Client: The target is a ParB/Sulfiredoxin domain-containing protein from Mycoplasmatota, possibly just one domain: MKYKRYQININNIIPQQHYLSRDKYKSVEKSKLDLSDYGDIFVIEYKDKVFSVDGHHRLFYLYKNGVTQVNVVCELSDNEHKLYQILADESLELGLKSISDLENKFIDDYEEYKRLWIDKCQKILKEECN

The starting antibody Fv is: VH: EVKLEESGGGLVQPGGSMKLSCAASGFTDGLKVYDWVRQSPEKGLEWVAEISQFLFILAIHYAESVKGRFTVSRDDSKSSVYLQMNSLRAEDTGIYYCSGNVFKYWGQGTLVTVSA VL: QVVLTQSPGIMSASPGEKVTITCSASSSDDEFYWFQQKPGTSPKLWIYSGTKRASGVPARFRGSGSGTSYSLTISRMEAEDAATYYCQQSGENSITFGGGTKLEIK

Computed backbone of the complex, before any changes:
Amino acid sequence: MKYKRYQININNIIPQQHYLSRDKYKSVEKSKLDLSDYGDIFVIEYKDKVFSVDGHHRLFYLYKNGVTQVNVVCELSDNEHKLYQILADESLELGLKSISDLENKFIDDYEEYKRLWIDKCQKILKEECN
Amino acid sequence: EVKLEESGGGLVQPGGSMKLSCAASGFTDGLKVYDWVRQSPEKGLEWVAEISQFLFILAIHYAESVKGRFTVSRDDSKSSVYLQMNSLRAEDTGIYYCSGNVFKYWGQGTLVTVSA
Amino acid sequence: QVVLTQSPGIMSASPGEKVTITCSASSSDDEFYWFQQKPGTSPKLWIYSGTKRASGVPARFRGSGSGTSYSLTISRMEAEDAATYYCQQSGENSITFGGGTKLEIK
Repeated sequence: MKYKRYQININNIIPQQHYLSRDKYKSVEKSKLDLSDYGDIFVIEYKDKVFSVDGHHRLFYLYKNGVTQVNVVCELSDNEHKLYQILADESLELGLKSISDLENKFIDDYEEYKRLWIDKCQKILKEECN
Repeated sequence: EVKLEESGGGLVQPGGSMKLSCAASGFTDGLKVYDWVRQSPEKGLEWVAEISQFLFILAIHYAESVKGRFTVSRDDSKSSVYLQMNSLRAEDTGIYYCSGNVFKYWGQGTLVTVSA
Repeated sequence: QVVLTQSPGIMSASPGEKVTITCSASSSDDEFYWFQQKPGTSPKLWIYSGTKRASGVPARFRGSGSGTSYSLTISRMEAEDAATYYCQQSGENSITFGGGTKLEIK
């Protein structure tokens, strides 16, 4: 319901997602993504930090193409989203600082990406956030 | 370029039902939030409903005036959003807009007329 | 339920005049929007987060205010600025629009 829009340095956005799919990233590369019109990157503010919650493959593409300032949409009512807080706390434990830290976290096989990330998030949602 | 197109409006009797559709085209993977907003000469712009999907979290909210009568839904495989309107009243008459990603994108609107 | 009161409901301005449209909220909020609508078209996001211009909005437009009192100012009226302007406030579980201000060119 409550959202704000602002611009932020890409190095100050901590990825909530811990892996990237090679297949999904190649789709972004093939889409001819406009560096000035790349859709919305969704974030949350948590523990005085900014975490991305949607748009990770596009965010990595922007990083690889030298974009330093990113337009974001921030959800302000994040206390209903325990999954986001769990994943953000895990990002902090892993020492993730920005999307560039996922450069060596690409998963080539989509079924392995699904198991390592998608299924993990679904399990957390079912077991901890229900 | 994202585009939104509403359809399904028309004339309906009080107490009747109608389903509106909103089809998104262009870069739709980034469309996470949709709102239905209606407009009439008497009430101006009036928010109706919001539906959002982030990761695995679906959130739905309704204006008090439509709770229990209207149902919003989405089908991301079709890049579409729907508004099922039941128990329609004269005060539901207006142009219904589909809006995307916190009012960044707007469709052209579809007219709903509730009249005997 | 939040109520937004816009003032004036209708006004006219000559080219070059400064225009100020106000919006008062019944409760405070830190997320406030303005929309421009011309006849026969859908609303357009004009000002977001109370003060920031949306893409393509001329620099003569300025949003200001906080809490329960917000203003939209046009430093120098132009003919293309004739439109209806709506304020909007987002709440936790609801969204409210103001009644609109119809701005006409003299």

Where does it sit?

Consultant: All structures and outcomes here are predicted, and none is measured. H: and L: mark the antibody's heavy and light chains, target residues have no prefix, and numbering is sequential along each chain. The light chain lies mainly along the target's N-terminus, M1 to R5. The heavy chain shares that stretch and covers strand residues F42 and D54, while its CDR-H2 reaches helical L83, Y84, I118 and C121.

Client: The first round tries L:G91->Y and L:I95->V. The glycine grazes M1 and K2, and the isoleucine rests against M1. What happens?

Consultant: The prediction comes out level, so neither edit is kept. Neither new residue holds a steady target contact, though L:S90 gains a hydrogen bond to M1's backbone.

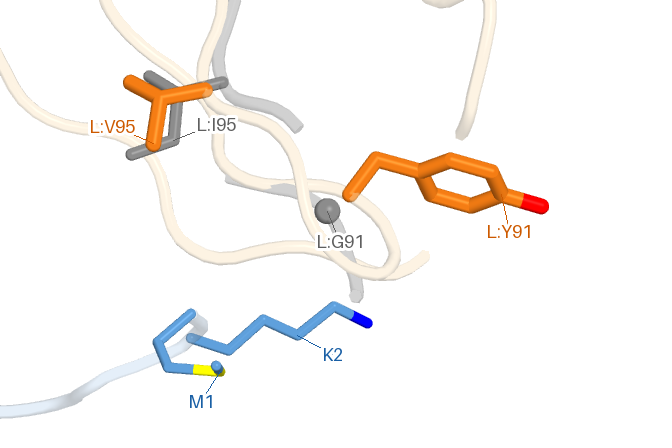
L:G91->Y and L:I95->V beside M1 and K2, with old side chains gray, new ones orange and target residues blue. Throughout, dashed lines are the polar contacts of just the one model drawn; only those that persist from model to model count as bonds in the text.

Client: What about L:E31->M with L:E92->W? L:E31 lies against K4 and L76, and L:E92 is near the like-charged E80.

Consultant: Level again, and the starting design stays. Methionine adds K2 to the old contacts, while tryptophan covers K2, L76 and S77. The extra packing brings no net predicted gain.

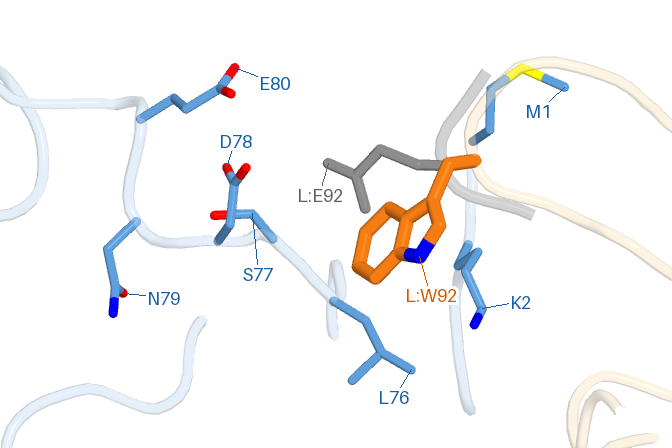
L:E92->W with K2, L76, S77 and E80.

Client: Now H:F56->Q and L:S90->I. The phenylalanine sits against I118, C121 and Q122; the serine only brushes M1 and K2.

Consultant: This pair comes out far behind in the prediction and is dropped. Glutamine hydrogen-bonds to Q122 but leaves I118 and C121, and isoleucine meets K2. Losing the ring from a hydrophobic patch is a likely cost, though the edits aren't separated.

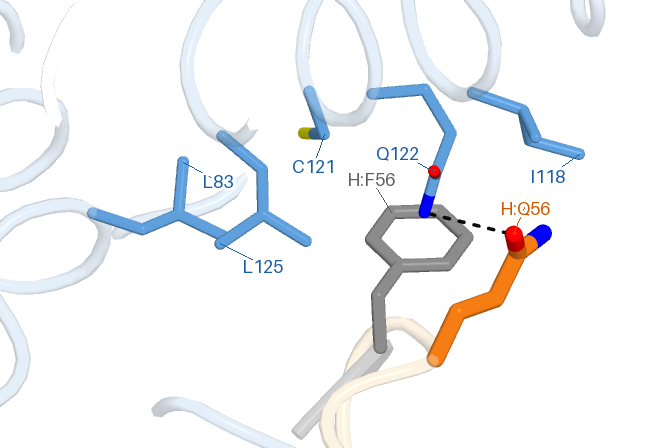
H:F56->Q with I118, C121 and Q122.

Client: And L:E31->R, at the K4 and L76 contact, with L:G91->S, just by M1 and K2?

Consultant: They fall behind, so both are discarded. Serine remains marginal. Arginine packs against K2, Y3 and L76, but its positive charge so near K2 may be repelled.

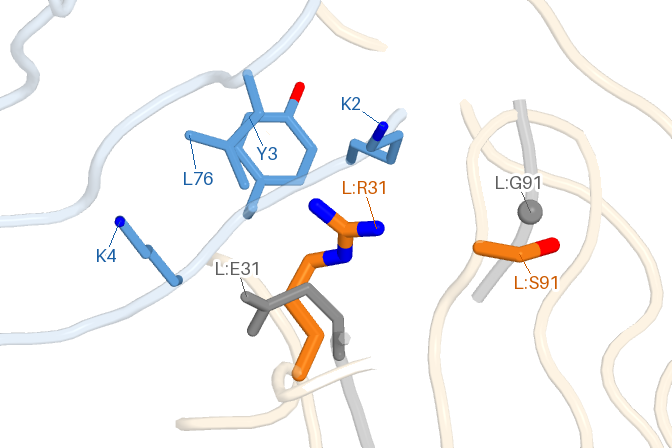
L:E31->R and L:G91->S with K2, Y3, K4 and L76.

Client: Next are H:E50->Q and L:E92->Y. H:E50 touches M1 and hydrogen-bonds to its backbone; L:E92 is the acid near E80.

Consultant: The pair comes out ahead in the prediction and becomes the best design so far. Glutamine still touches M1, without the hydrogen bond. Tyrosine spreads across K2, L76, S77 and D78. Replacing an acid beside an acidic loop plausibly helps, but the tryptophan round did that too and ended level, so neither edit can claim the gain alone.

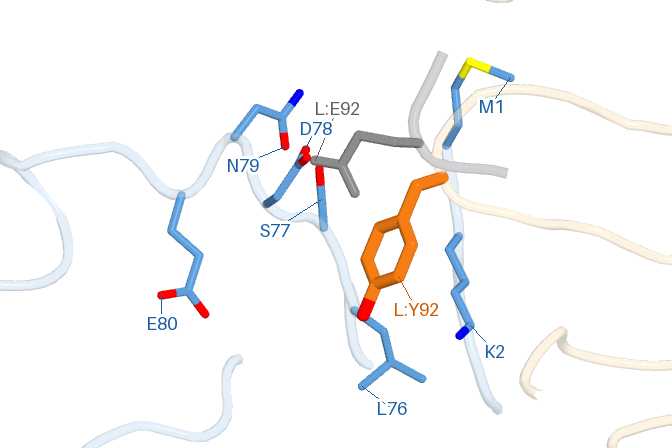
L:E92->Y with K2, L76, S77, D78 and E80.

Client: Suppose L:Y92->S replaces that ring, while L:S90->F changes the serine skimming M1 and K2?

Consultant: The result is about even, and the tyrosine stays. L:S92 hardly reaches M1, whereas L:F90 packs against M1 and K2. One ring may be compensating for the other.

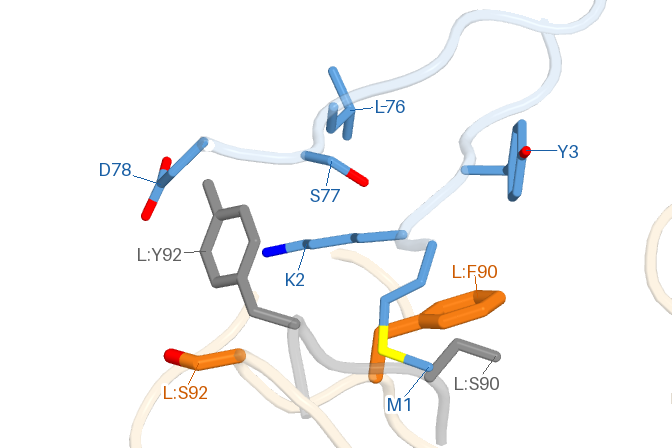
L:Y92->S and L:S90->F with M1, K2, L76, S77 and D78.

Client: How do H:G30->Y and L:E31->D fare? The glycine grazes F42 and R58, and the glutamate now touches K2, K4 and L76.

Consultant: Far behind in the prediction, so neither is retained. Tyrosine leans on R58. The shorter aspartate keeps K4 and hydrogen-bonds to R5's backbone but loses K2 and L76, and H:W47 leaves M1. Either lost reach or strain from replacing a flexible glycine could be responsible.

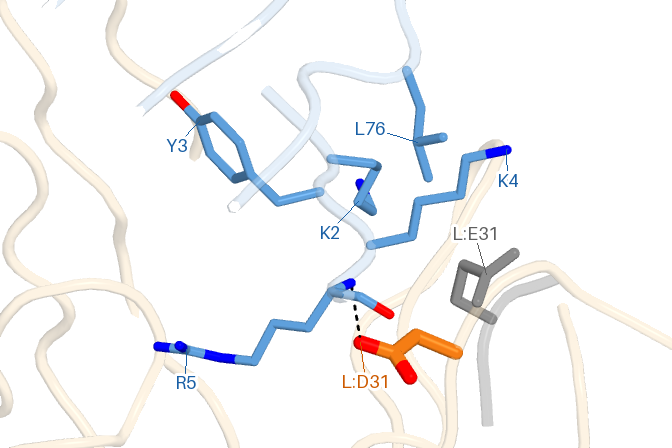
L:E31->D with K2, K4, R5 and L76.

Client: What of L:S90->E alone, where serine has little contact with M1 and K2?

Consultant: It comes out behind and is set aside. Glutamate gains a hydrogen bond to Y3's backbone, while H:Q50 loses M1 and L:D29 loses its backbone hydrogen bond to K2. Shedding water from a charged group may cost more than the new bond returns.

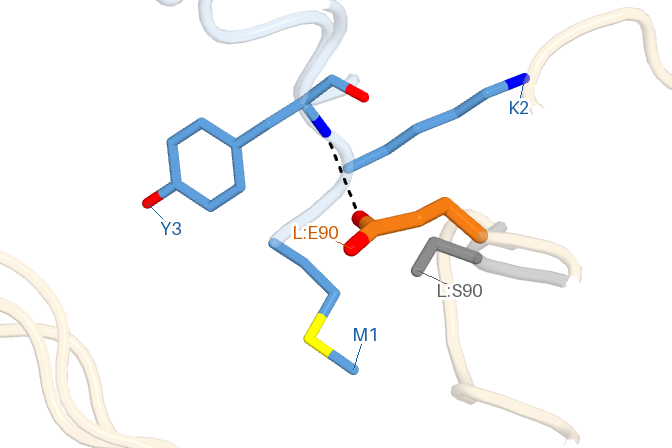
L:S90->E with M1, K2 and Y3.

Client: Then H:F54->I, whose ring rests on F42?

Consultant: The prediction puts it ahead, and it joins the best design so far. Isoleucine keeps F42, adds V53, and its backbone hydrogen-bonds to Y84. With only one edit, the credit is clear. A smaller branched side chain probably lets the loop settle better against the strands.

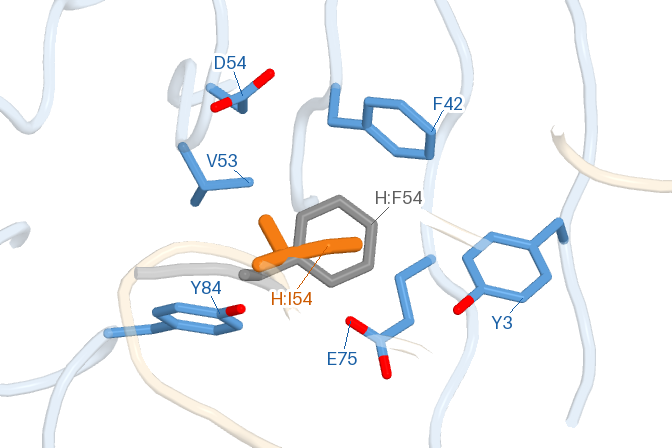
H:F54->I with F42, V53 and Y84.

Client: Consider H:T28->A with L:S90->M. The threonine brushes L33 and R58, as the serine does M1 and K2.

Consultant: They finish level and aren't adopted. Alanine has no lasting contact, and methionine lies against K2 and Y3. CDR-H3 trades some contacts around D40 and R5, apparently to no net effect.

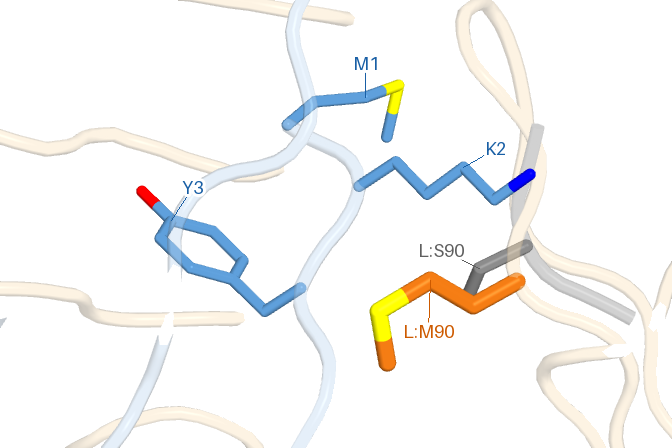
L:S90->M with M1, K2 and Y3.

Client: And L:D30->W with L:S49->Q? The aspartate now only grazes K2, and the serine hydrogen-bonds to R5's backbone.

Consultant: These land far behind in the prediction, and both go. Tryptophan covers K2 and L76; glutamine keeps the hydrogen bond and packs against R5 and Y6. However, L:D29 and L:E31 lose their contacts with K2. The added bulk may displace CDR-L1, though either edit could be the cause.

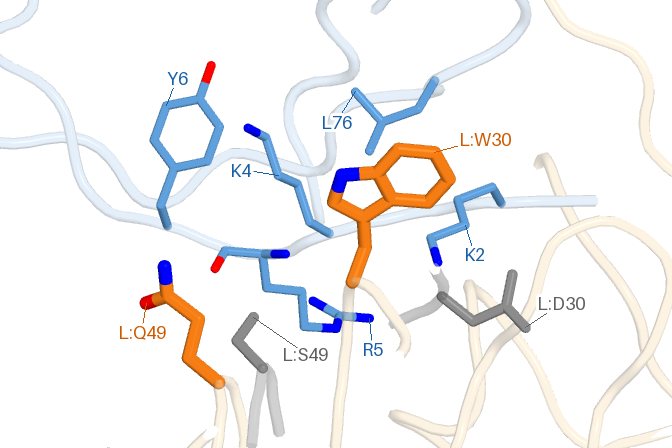
L:S49->Q and L:D30->W with K2, R5, Y6 and L76.

Client: What does L:G50->T do, where the glycine has no steady target contact?

Consultant: It comes out level, so glycine remains. Threonine doesn't engage the target either, although nearby L:K52 gains a hydrogen bond to R5's backbone.

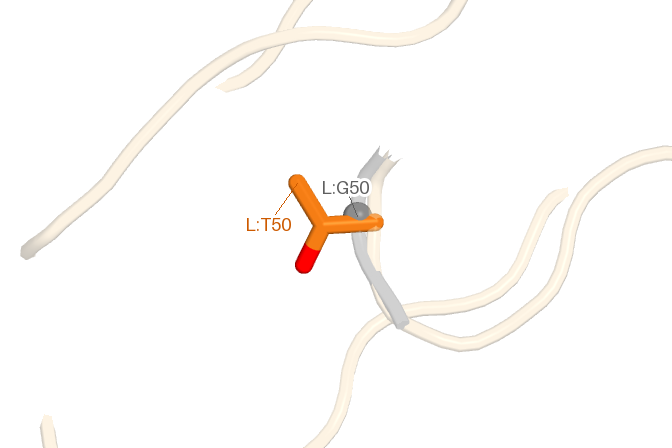
L:G50->T, with no target residue near enough to draw.

Client: And L:Y33->G? That tyrosine hydrogen-bonds to Y3's backbone.

Consultant: The prediction hardly moves, and the edit isn't kept. Glycine loses the contact, and L:K52 again bonds to R5's backbone. The tyrosine's bond seems dispensable, or else is compensated.

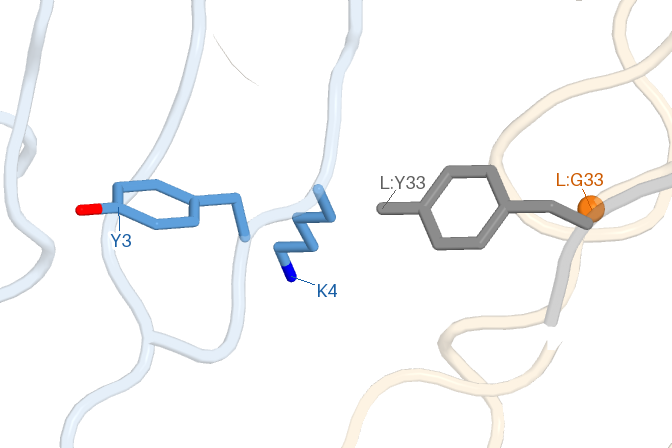
L:Y33->G with Y3 and K4.

Client: How about L:D29->P with L:S90->Q? L:D29 hydrogen-bonds to K2 through its backbone, and L:S90 sits at the edge of M1 and K2.

Consultant: The pair comes out behind and is left out. Proline loses steady contact, though L:D30 forms a salt bridge with K2. Glutamine touches K2 and bonds to Y3's backbone, the bond glutamate made when it too fell behind. A long polar side chain may fit poorly here, or the rigid proline may distort CDR-L1.

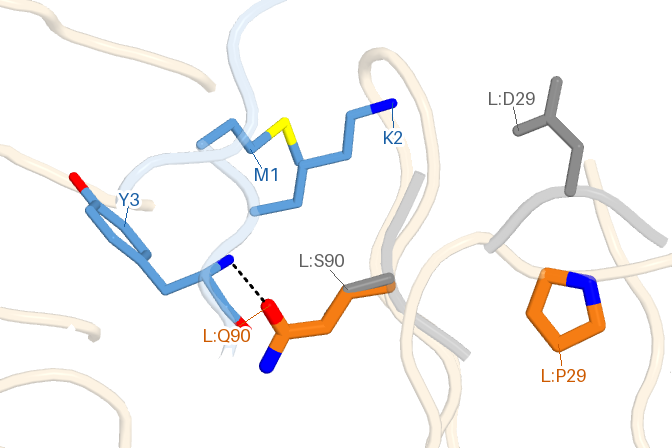
L:S90->Q and L:D29->P with M1, K2 and Y3.

Client: What about H:V33->I with H:L55->G? The valine packs against Y3 and F42, and the leucine against L83 and Y84.

Consultant: They come out ahead in the prediction and are both kept. Isoleucine retains Y3 and F42, and glycine's backbone hydrogen-bonds to D54. H:F56 gains L83 and W117, while H:I54 trades V53 for Y3. Glycine probably frees the loop to reseat its hydrophobic neighbors, but the larger H:I33 may contribute too.

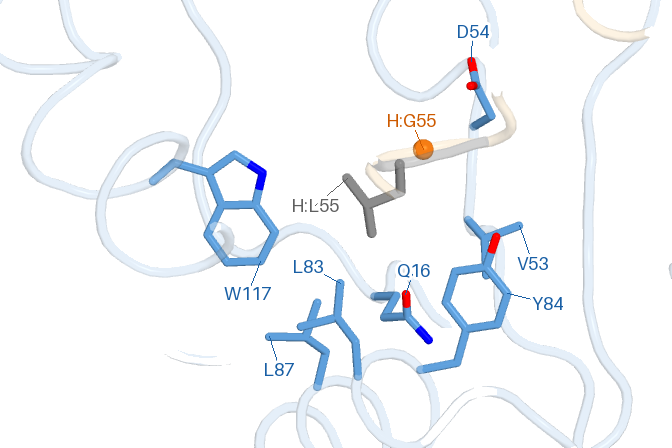
H:L55->G with D54, L83, Y84 and W117.

Client: Which design is best overall?

Consultant: That one, carrying H:V33->I, H:E50->Q, H:F54->I, H:L55->G and L:E92->Y. It comes out far ahead of the start in the prediction, with a confidently modelled interface: VH: EVKLEESGGGLVQPGGSMKLSCAASGFTDGLKIYDWVRQSPEKGLEWVAQISQIGFILAIHYAESVKGRFTVSRDDSKSSVYLQMNSLRAEDTGIYYCSGNVFKYWGQGTLVTVSA VL: QVVLTQSPGIMSASPGEKVTITCSASSSDDEFYWFQQKPGTSPKLWIYSGTKRASGVPARFRGSGSGTSYSLTISRMEAEDAATYYCQQSGYNSITFGGGTKLEIK

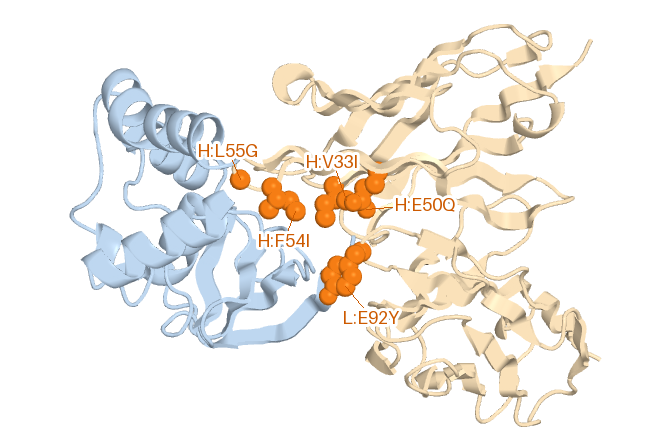
The final complex, with the target pale blue, the binder pale orange and side chains that differ from the start as orange spheres.

Client: So what does this target want from a binder?

Consultant: The predictions favor hydrophobic cover on two patches. Branched H:I33 and H:I54 sit on Y3 and F42. Aromatic H:F56 meets L83, W117, I118 and C121, with H:I57 alongside on H81, L83 and Y84. A glycine at H:55 suits this arrangement, allowing a backbone hydrogen bond to D54.

At the N-terminus, the favored design surrounds M1 with H:W47, H:Q50, H:H61 and L:I95, and lays L:Y92 across K2, S77 and D78, although that ring appears replaceable. Salt bridges join H:K32 to D54 and H:D29 to R58, but neither position is varied.

The clearest thing to avoid is an acid at L:90. On the evidence of paired edits, the predictions also disfavor a polar H:56, arginine or aspartate at L:31, proline at L:29, glutamine at L:90, and added bulk at H:30, L:30 or L:49. More contacts alone don't earn a better prediction, and two of the retained edits make a side chain smaller.